Substitutions in a minibinder against a ModE family transcriptional regulator

The target was a ModE family transcriptional regulator from a Bacteroidota bacterium.

Target sequence: MKRKEIRFRCWVDVDGERFFGPGPAQLLRLIEETGSISRAAQAMGMSYRKAWDIVDNVNTRGSKPFVIAQKGGQRGGGAQLTETGKKALVAYEKLAGKIEKIVRVEKALLKLI

Starting binder sequence: NFEIEIVFDKKDGSIRRLWISKSDIDKEDAAALYQYFAEYFLGEKIDFDPESLKELSATGNGYQINSFYEKDKDNPELSVAVQKLRIN

In silico complex, binder last:
């Protein structure tokens, strides 16, 4: 029995280069939840270097930084989303949710394969 | 092994980002190496507990610094990453 589903991935480009998509969104969500770049990277099976490169990209190519050092952390090591980063993440997740709803009810292509 | 990568800002020649890694480094030396780069970019000594070295972060002087010390690997490694923040 074949199980058929449509998968969709959405990327935002800035100046013709990929800026924000499923990977960066998942990383930022995990940073928001854990307060830690390294724990977020671990949860995604991603090296710390790769995760930090994503952070550098969104902080540098966006209008304002998305991820900053957590202030006053007695436990050290923390990171948090800026207000701009939180808003961008929520906006992306809302967009992805709308697309998912459209994709979920699409049957015409699946009937042909 | 000690690896360093530096990217300079084209407009003013300042450092835009820096990545360093040092493998086979014990906790005390890793703390000293972190302190060196943090002090250089932030302009002052950073007060931190070396026992909390696993992951540190700080912002200052227009820069953000992040570090990760991965002691649980077969070969302990410190990573230090610095980026220039946009100041508007």
């Amino acid at each position: 029995m074949k199980r058929k589903e449509i998968r969709f991935r959405c990327w935002v480009d800035v100046d013709g280069e990929r800026f924000f998509g499923p990977g960066p969104a998942q990383l930022l969500r995990l940073i928001e939840e854990t307060g830690s770049i390294s724990r977020a990277a671990q949860a995604m099976g991603m090296s710390y270097r790769k995760a930090w490169d994503i952070v550098d990209n969104v902080n540098t190519r966006g209008s304002k930084p998305f991820v900053i050092a957590q202030k006053g952390g007695q436990r050290g090591g923390g990171a948090q989303l800026t207000e701009t980063g939180k808003k961008a993440l929520v906006a992306y997740e809302k967009l992805a949710g709308k697309i998912e709803k459209i994709v979920r009810v699409e049957k015409a292509l699946l009937k042909l394969i | 092994n000690f690896e360093i990568e530096i990217v300079f800002d084209k407009k003013d020649g300042s450092i835009r980002r820096l990545w360093i890694s040092k493998s086979d480094i014990d906790k005390e030396d890793a703390a000293a190496l972190y302190q060196y780069f943090a002090e250089y970019f932030l302009g002052e000594k950073i007060d931190f507990d070396p026992e909390s070295l696993k992951e540190l972060s700080a912002t200052g002087n227009g820069y953000q610094i992040n570090s990760f010390y991965e002691k649980d690997k077969d070969n302990p490694e410190l990573s230090v990453a610095v980026q220039k923040l946009r100041i508007n």

All structures and binding outcomes described here were predicted by computation, and none was measured in an experiment.

The first variant carried K54Y in a binder loop, and predicted binding was greatly improved. Lys54 had made no stable contact with the target, whereas Tyr54 brushed the target's Ser38, Gln42 and Arg75. Removing a positive charge near an arginine may have helped, but such light contacts did not explain the size of the gain. K54Y was carried forward.

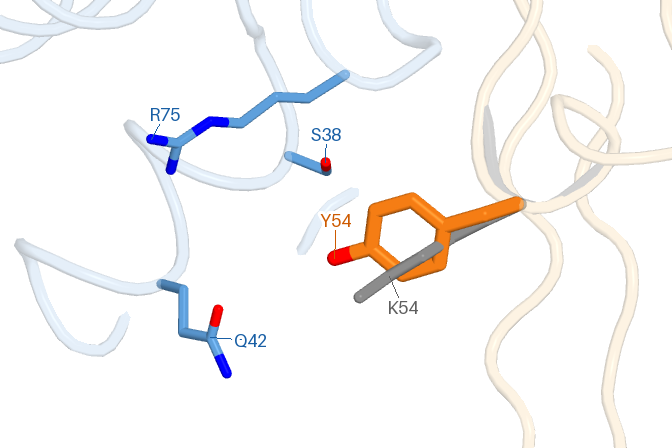
K54Y is shown with the old side chain in gray, the new one in orange, and target residues Ser38, Gln42 and Arg75 in blue. These views use one predicted model apiece and draw its polar contacts as dashes; some don't hold up in repeat predictions, and the text doesn't count them.

Q83Y, in the binder's fifth strand, was predicted to be severely damaging relative to the best design so far. Gln83 had rested against the target's Trp52 and Asn59 and hydrogen bonded to Asp56 and Asn59. With tyrosine there, the binder could not be placed reliably on the target. The ring was perhaps too bulky for a site that suited a slender amide, and Gln83 was kept.

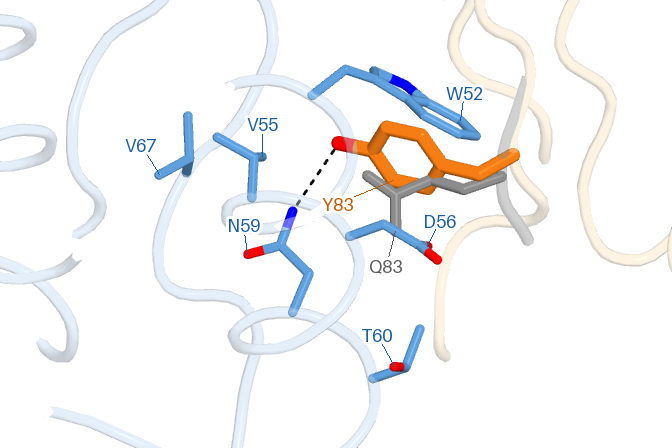
Q83Y is shown with target residues Trp52, Asp56 and Asn59.

The substitution S67A in the fourth strand left predicted binding essentially unchanged. Serine and alanine both only grazed the target's Tyr48, which suggested that the hydroxyl contributed little. New packing of binder Glu55 on target Ser36, and of binder Leu56 on target Gly76, brought no clear benefit. The substitution was not retained.

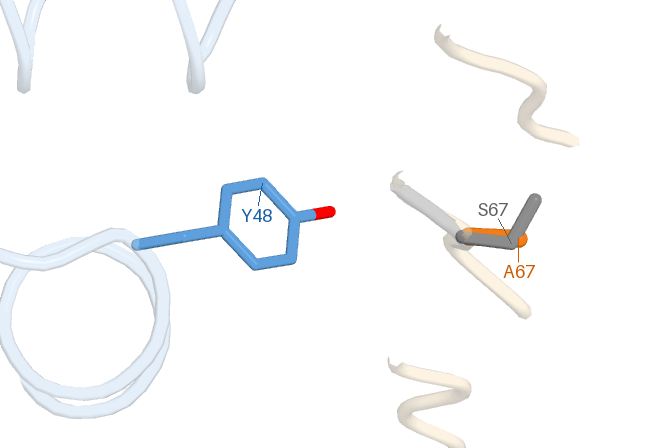
S67A is shown beside target Tyr48.

With N66F, also in the fourth strand, the modelled interface improved markedly. Asn66 had touched the target's Trp52 and hydrogen bonded to it. Phe66 gave up that bond but lay against Ile37, Ala69 and Ala79 of the target as well as Trp52. Covering this hydrophobic patch with an aromatic ring probably outweighed the lost polar interaction.

Elsewhere, binder Asp47 gained packing and a salt bridge with target Arg75, and the backbone of binder Phe48 formed a hydrogen bond to the same arginine. Binder Arg17 and Ser79 lost their packing on target Trp52 and Tyr48, respectively. The variant with K54Y and N66F became the best design so far.

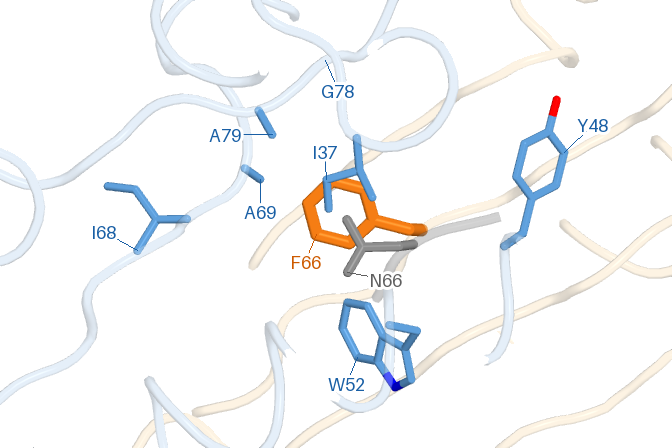
N66F is shown among target residues Ile37, Trp52, Ala69 and Ala79.

D47G, a loop substitution made on that design, was disfavored by the calculation. Asp47 had paired its negative charge with the target's Arg75, while glycine made no lasting contact. The neighboring binder residues Phe48 and Asp49 also lost contacts with Arg75. Both the missing charge and the flexibility of glycine may have loosened the loop, and Asp47 stayed.

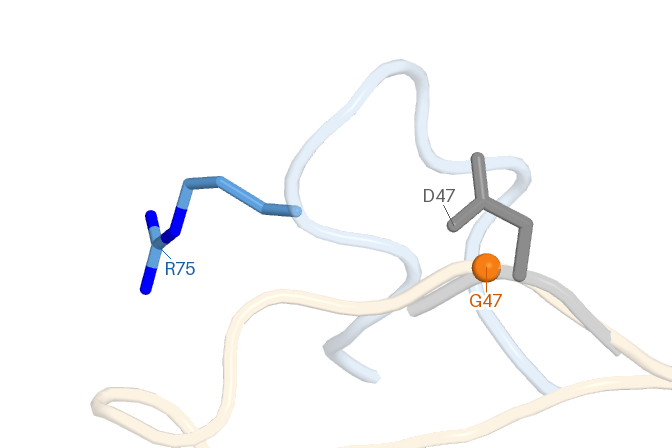
D47G is shown with target Arg75.

Predicted binding was reduced by R86P, in the loop near the binder's C terminus. Arg86 had leaned on the target's Thr60 and hydrogen bonded to the backbone of Thr60 and Gly62. Proline, which cannot donate hydrogen bonds, touched target Pro65 instead, and contacts around target Arg75 were rearranged. The new nonpolar contact apparently did not make up for the lost bonds, and the variant was dropped.

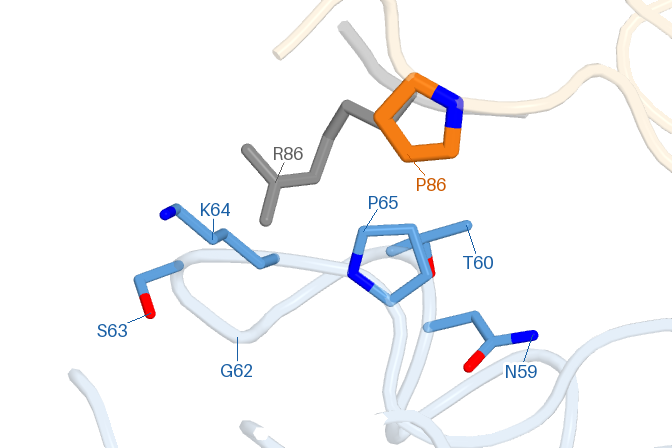
R86P is shown with target residues Thr60, Gly62 and Pro65.

The fifth-strand substitution Q83T was expected to hurt binding badly. Threonine still hydrogen bonded to the target's Asp56, but it lost glutamine's bond to Asn59 and its packing against Trp52 and Asn59. Binder Asp47 and Phe48 also let go of target Arg75. A short, branched side chain probably could not span this part of the target helix, and it was not adopted.

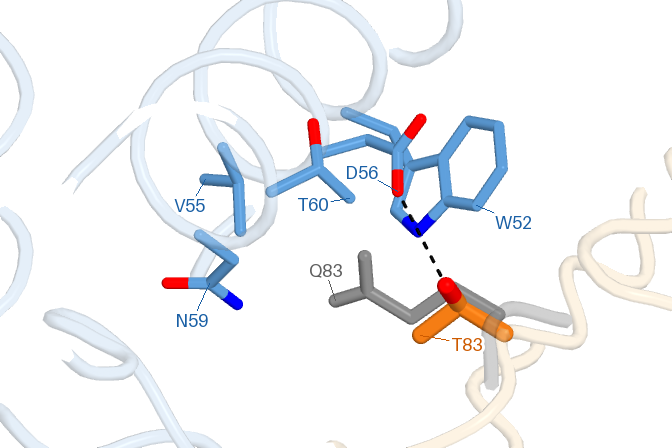
Q83T is shown with target residues Trp52, Asp56 and Asn59.

The modelled interface deteriorated with the loop substitution F48W. Phe48 had engaged the target's Arg75 through its backbone, while Trp48 had no persistent contact, and binder Asp47 and Asp49 lost interactions with Arg75 too. Because the original contact did not involve the ring, the effect was probably indirect, with phenylalanine supporting a loop shape that suited the target. Phe48 was kept.

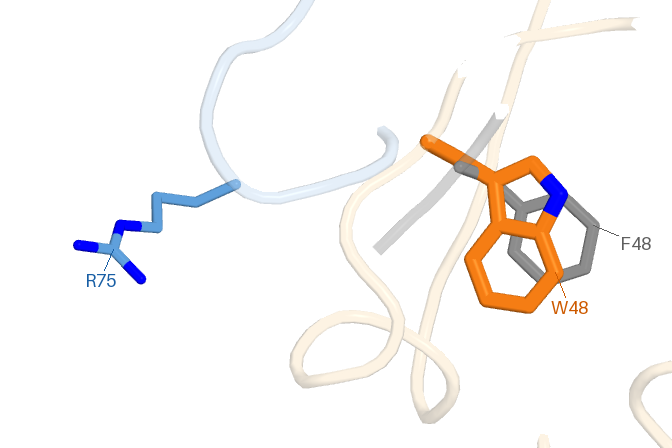
F48W is shown with target Arg75.

R17H, in the binder's second strand, was predicted to be damaging. Arg17 had formed salt bridges with the target's Asp53 and Asp56, although it lay near the like charge of target Arg49. Histidine avoided that repulsion, stayed against Asp56, and gained packing and a hydrogen bond with target Trp52. However, this shorter, mostly neutral residue formed no salt bridges, and the contacts around target Arg75 shifted. Charge pairing with the aspartates seemed to matter more, and Arg17 remained.

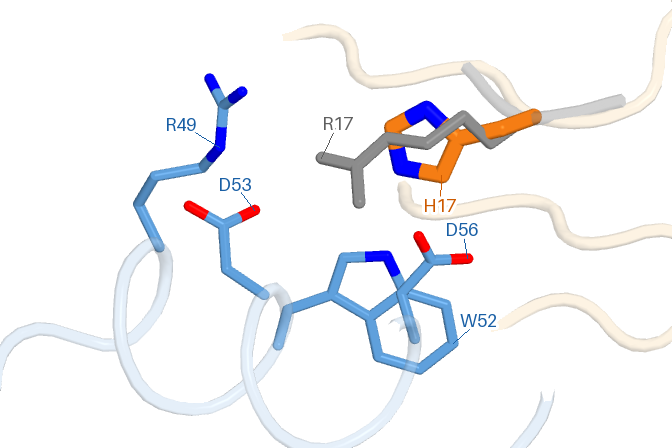
R17H is shown with target residues Arg49, Trp52, Asp53 and Asp56.

The variant with Q83E had reduced predicted binding and was set aside. Glutamate has nearly the shape of glutamine, and it preserved the packing on the target's Trp52 and Asn59 along with the hydrogen bond to Asn59. The bond to target Asp56, however, gave way to a close approach of negative charges, and binder Phe68 lost contact with target Ser38. Shape alone therefore seemed insufficient at this position, where the amide could also donate a hydrogen bond to the aspartate.

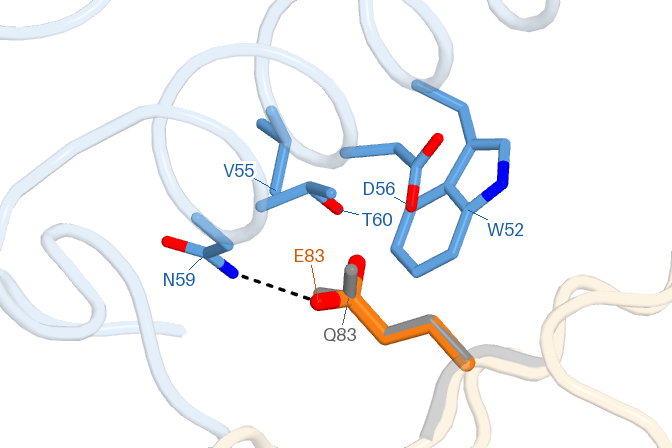
Q83E is shown with target residues Trp52, Asp56 and Asn59.

F48G removed the loop's phenyl ring and was disfavored by the calculation. The backbone hydrogen bond from this position to the target's Arg75 disappeared, as did interactions of binder Asp47 and Asp49 with that residue. Glycine has the backbone atoms needed for the bond, so the loss again pointed to loop conformation. Neither a larger nor a smaller residue had matched Phe48, which stayed in place.

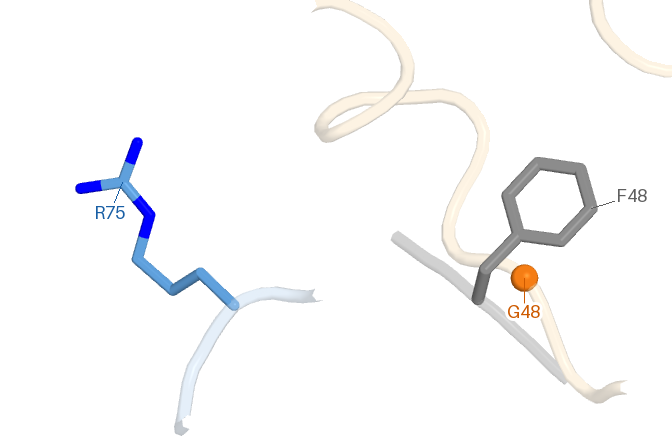
F48G is shown with target Arg75.

Q83S was expected to hurt binding and was not carried forward. Serine only skimmed the target's Trp52 and Asp56 and made none of glutamine's hydrogen bonds, while binder Asp47 and Phe48 lost their hold on target Arg75. This fitted a need for reach from the fifth strand. The contacts did not explain why serine cost less than threonine.

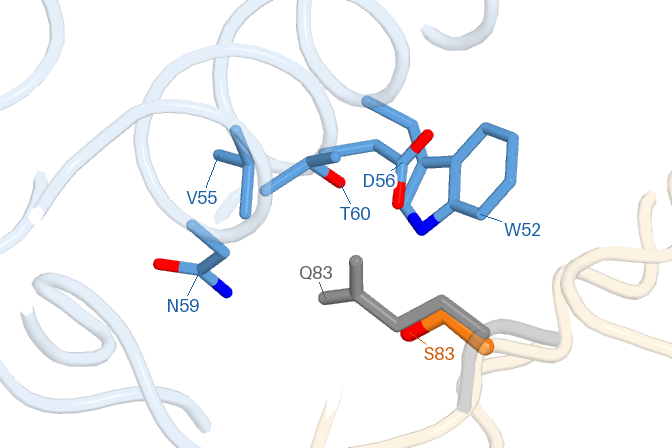
Q83S is shown with target residues Trp52, Asp56 and Asn59.

With E55M in the third strand, the modelled interface deteriorated. Glu55 had hydrogen bonded to the target's Ser36 and Ser38 and to the backbone of Ile37 and Ser38. These residues lie at the start of a helix, where exposed backbone NH groups typically welcome a carboxylate. Met55 touched Ser36 and made a backbone hydrogen bond with target Gly78, but the polar network was gone, along with some binder contacts to target Arg75. Losing that network was the likely cause, and Glu55 was retained.

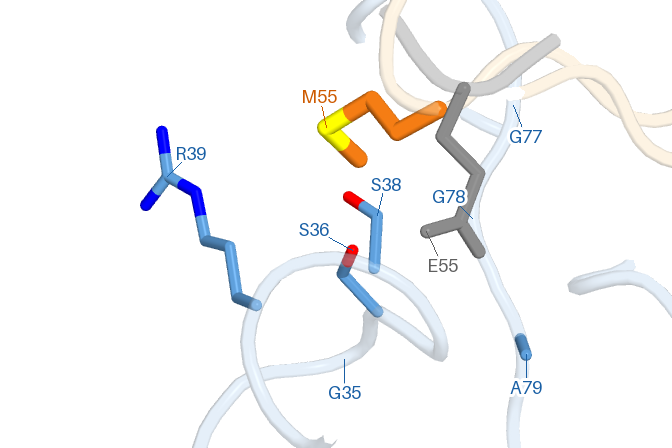
E55M is shown with target residues Ser36, Ser38 and Gly78.

Q64K, in the fourth strand, was strongly disfavored by the calculation. Gln64 had hydrogen bonded to the backbone of the target's Val67 and Ala69 while lying against Ile68. The lysine variant yielded no trustworthy bound arrangement, so its contacts could not be read. An amide can both donate and accept hydrogen bonds along a strand edge, whereas lysine's side chain can only donate, which may account for the result. Gln64 stayed.

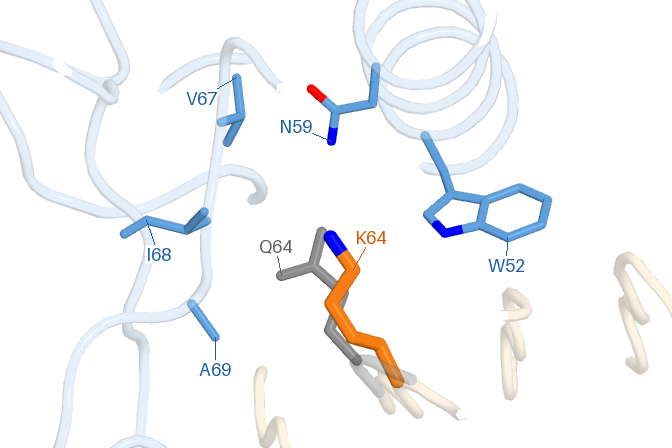
Q64K is shown with target residues Val67, Ile68 and Ala69.

Predicted binding was reduced when F68M was introduced farther along the same strand. Phe68 had covered the target's Ile37, Ser38 and Tyr48, but methionine reached only Tyr48. Binder contacts with target Arg75 were also lost, while others appeared, including a hydrogen bond from binder Arg16 to target Thr60. A broad, rigid ring probably filled this space better than a flexible chain, and the variant was discarded.

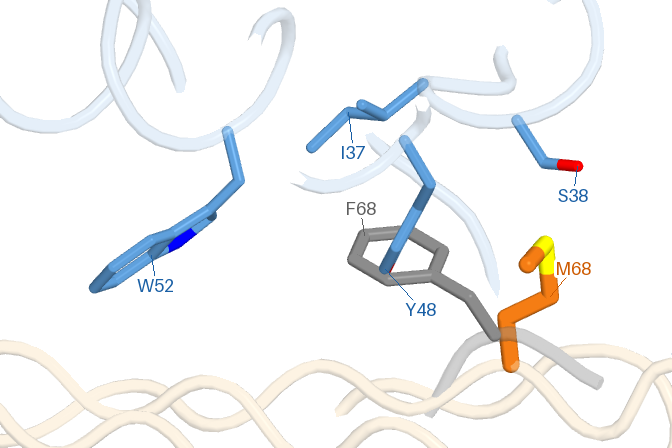
F68M is shown with target residues Ile37, Ser38, Tyr48 and Trp52.

The third-strand substitution E55I was predicted to be highly damaging and was not kept. Isoleucine made only a backbone hydrogen bond with the target's Gly78 and lost all of glutamate's interactions with Ser36, Ile37 and Ser38. Contacts with target Arg75 again fell away. Like methionine, isoleucine could not cap the start of the helix, and its failure even to touch Ser36 may have added to the penalty.

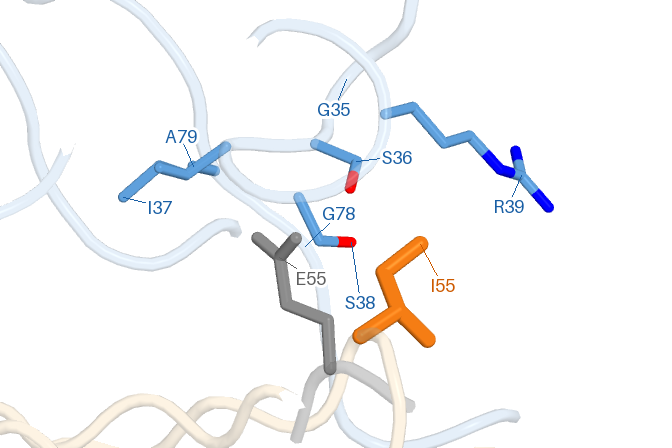
E55I is shown with target residues Ser36, Ile37, Ser38 and Gly78.

W19F, in the second strand, was expected to hurt binding. Phenylalanine met the same target residues as tryptophan, namely Tyr48, Arg49 and Trp52, so the local contacts offered no clear explanation. The smaller ring may have covered them less fully, and binder Asp47 and Phe48 also lost their interactions with target Arg75. Trp19 was retained.

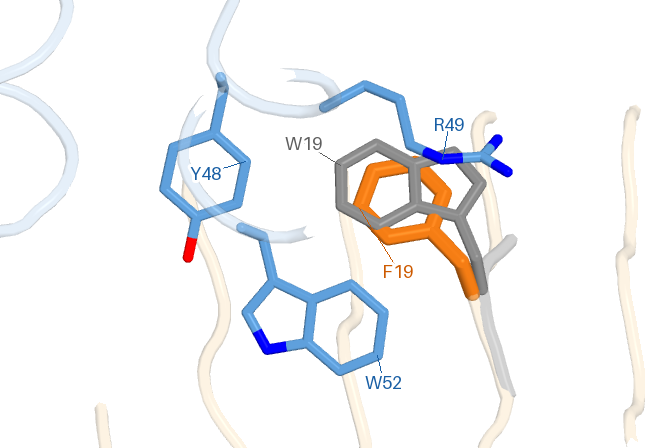
W19F is shown with target residues Tyr48, Arg49 and Trp52.

The best design overall carried K54Y and N66F. Its predicted binding was greatly improved over that of the starting binder, and its interface was modelled with confidence.

Final binder sequence: NFEIEIVFDKKDGSIRRLWISKSDIDKEDAAALYQYFAEYFLGEKIDFDPESLYELSATGNGYQIFSFYEKDKDNPELSVAVQKLRIN

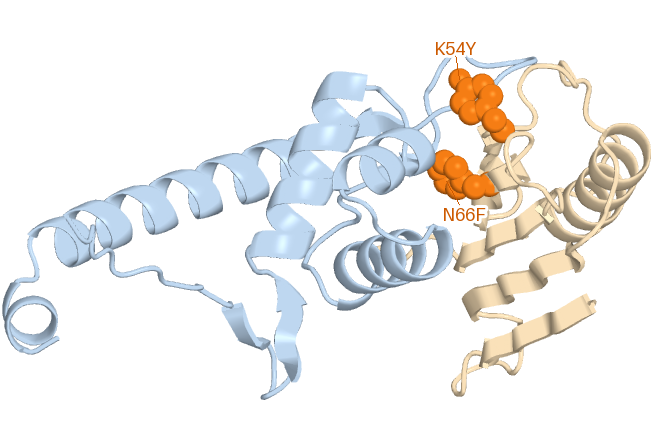
The whole final complex is shown with the target in pale blue, the binder in pale orange, and the side chains introduced by K54Y and N66F as orange spheres.

Against this target, the predictions favored aromatic packing combined with closely matched polar side chains. Binder Phe66 covered the target patch formed by Ile37, Trp52, Ala69 and Ala79, binder Phe68 spanned target Ile37, Ser38 and Tyr48, and binder Trp19 lay across target Tyr48, Arg49 and Trp52. Tyrosine was much preferred to lysine at binder position 54 and rested on target Arg39 in the final model, although the reason for its large benefit remained uncertain.

At the binder's polar positions, the calculation favored glutamate at 55 for the target's helix start, glutamine at 64 for its strand backbone, and glutamine at 83 for its Asp56 and Asn59. It also favored arginine at 17 for target Asp53 and Asp56, and arginine at 86 for the target backbone at Thr60 and Gly62. Binder Asp47 and Phe48 held a loop against target Arg75. Those loop contacts faded in many disfavored variants, including ones altered at other sites, so their own contribution was hard to isolate.

The changes to avoid, according to the predictions, were a hydrophobic residue at binder position 55, lysine at 64, and a bulky, short or acidic residue at 83, the positions where the largest losses occurred. Giving up the charges at 17, 47 or 86, replacing Phe48, or trimming the aromatic surface at 19 or 68 was also expected to hurt. Alanine at 67 was predicted to be tolerated but offered no gain.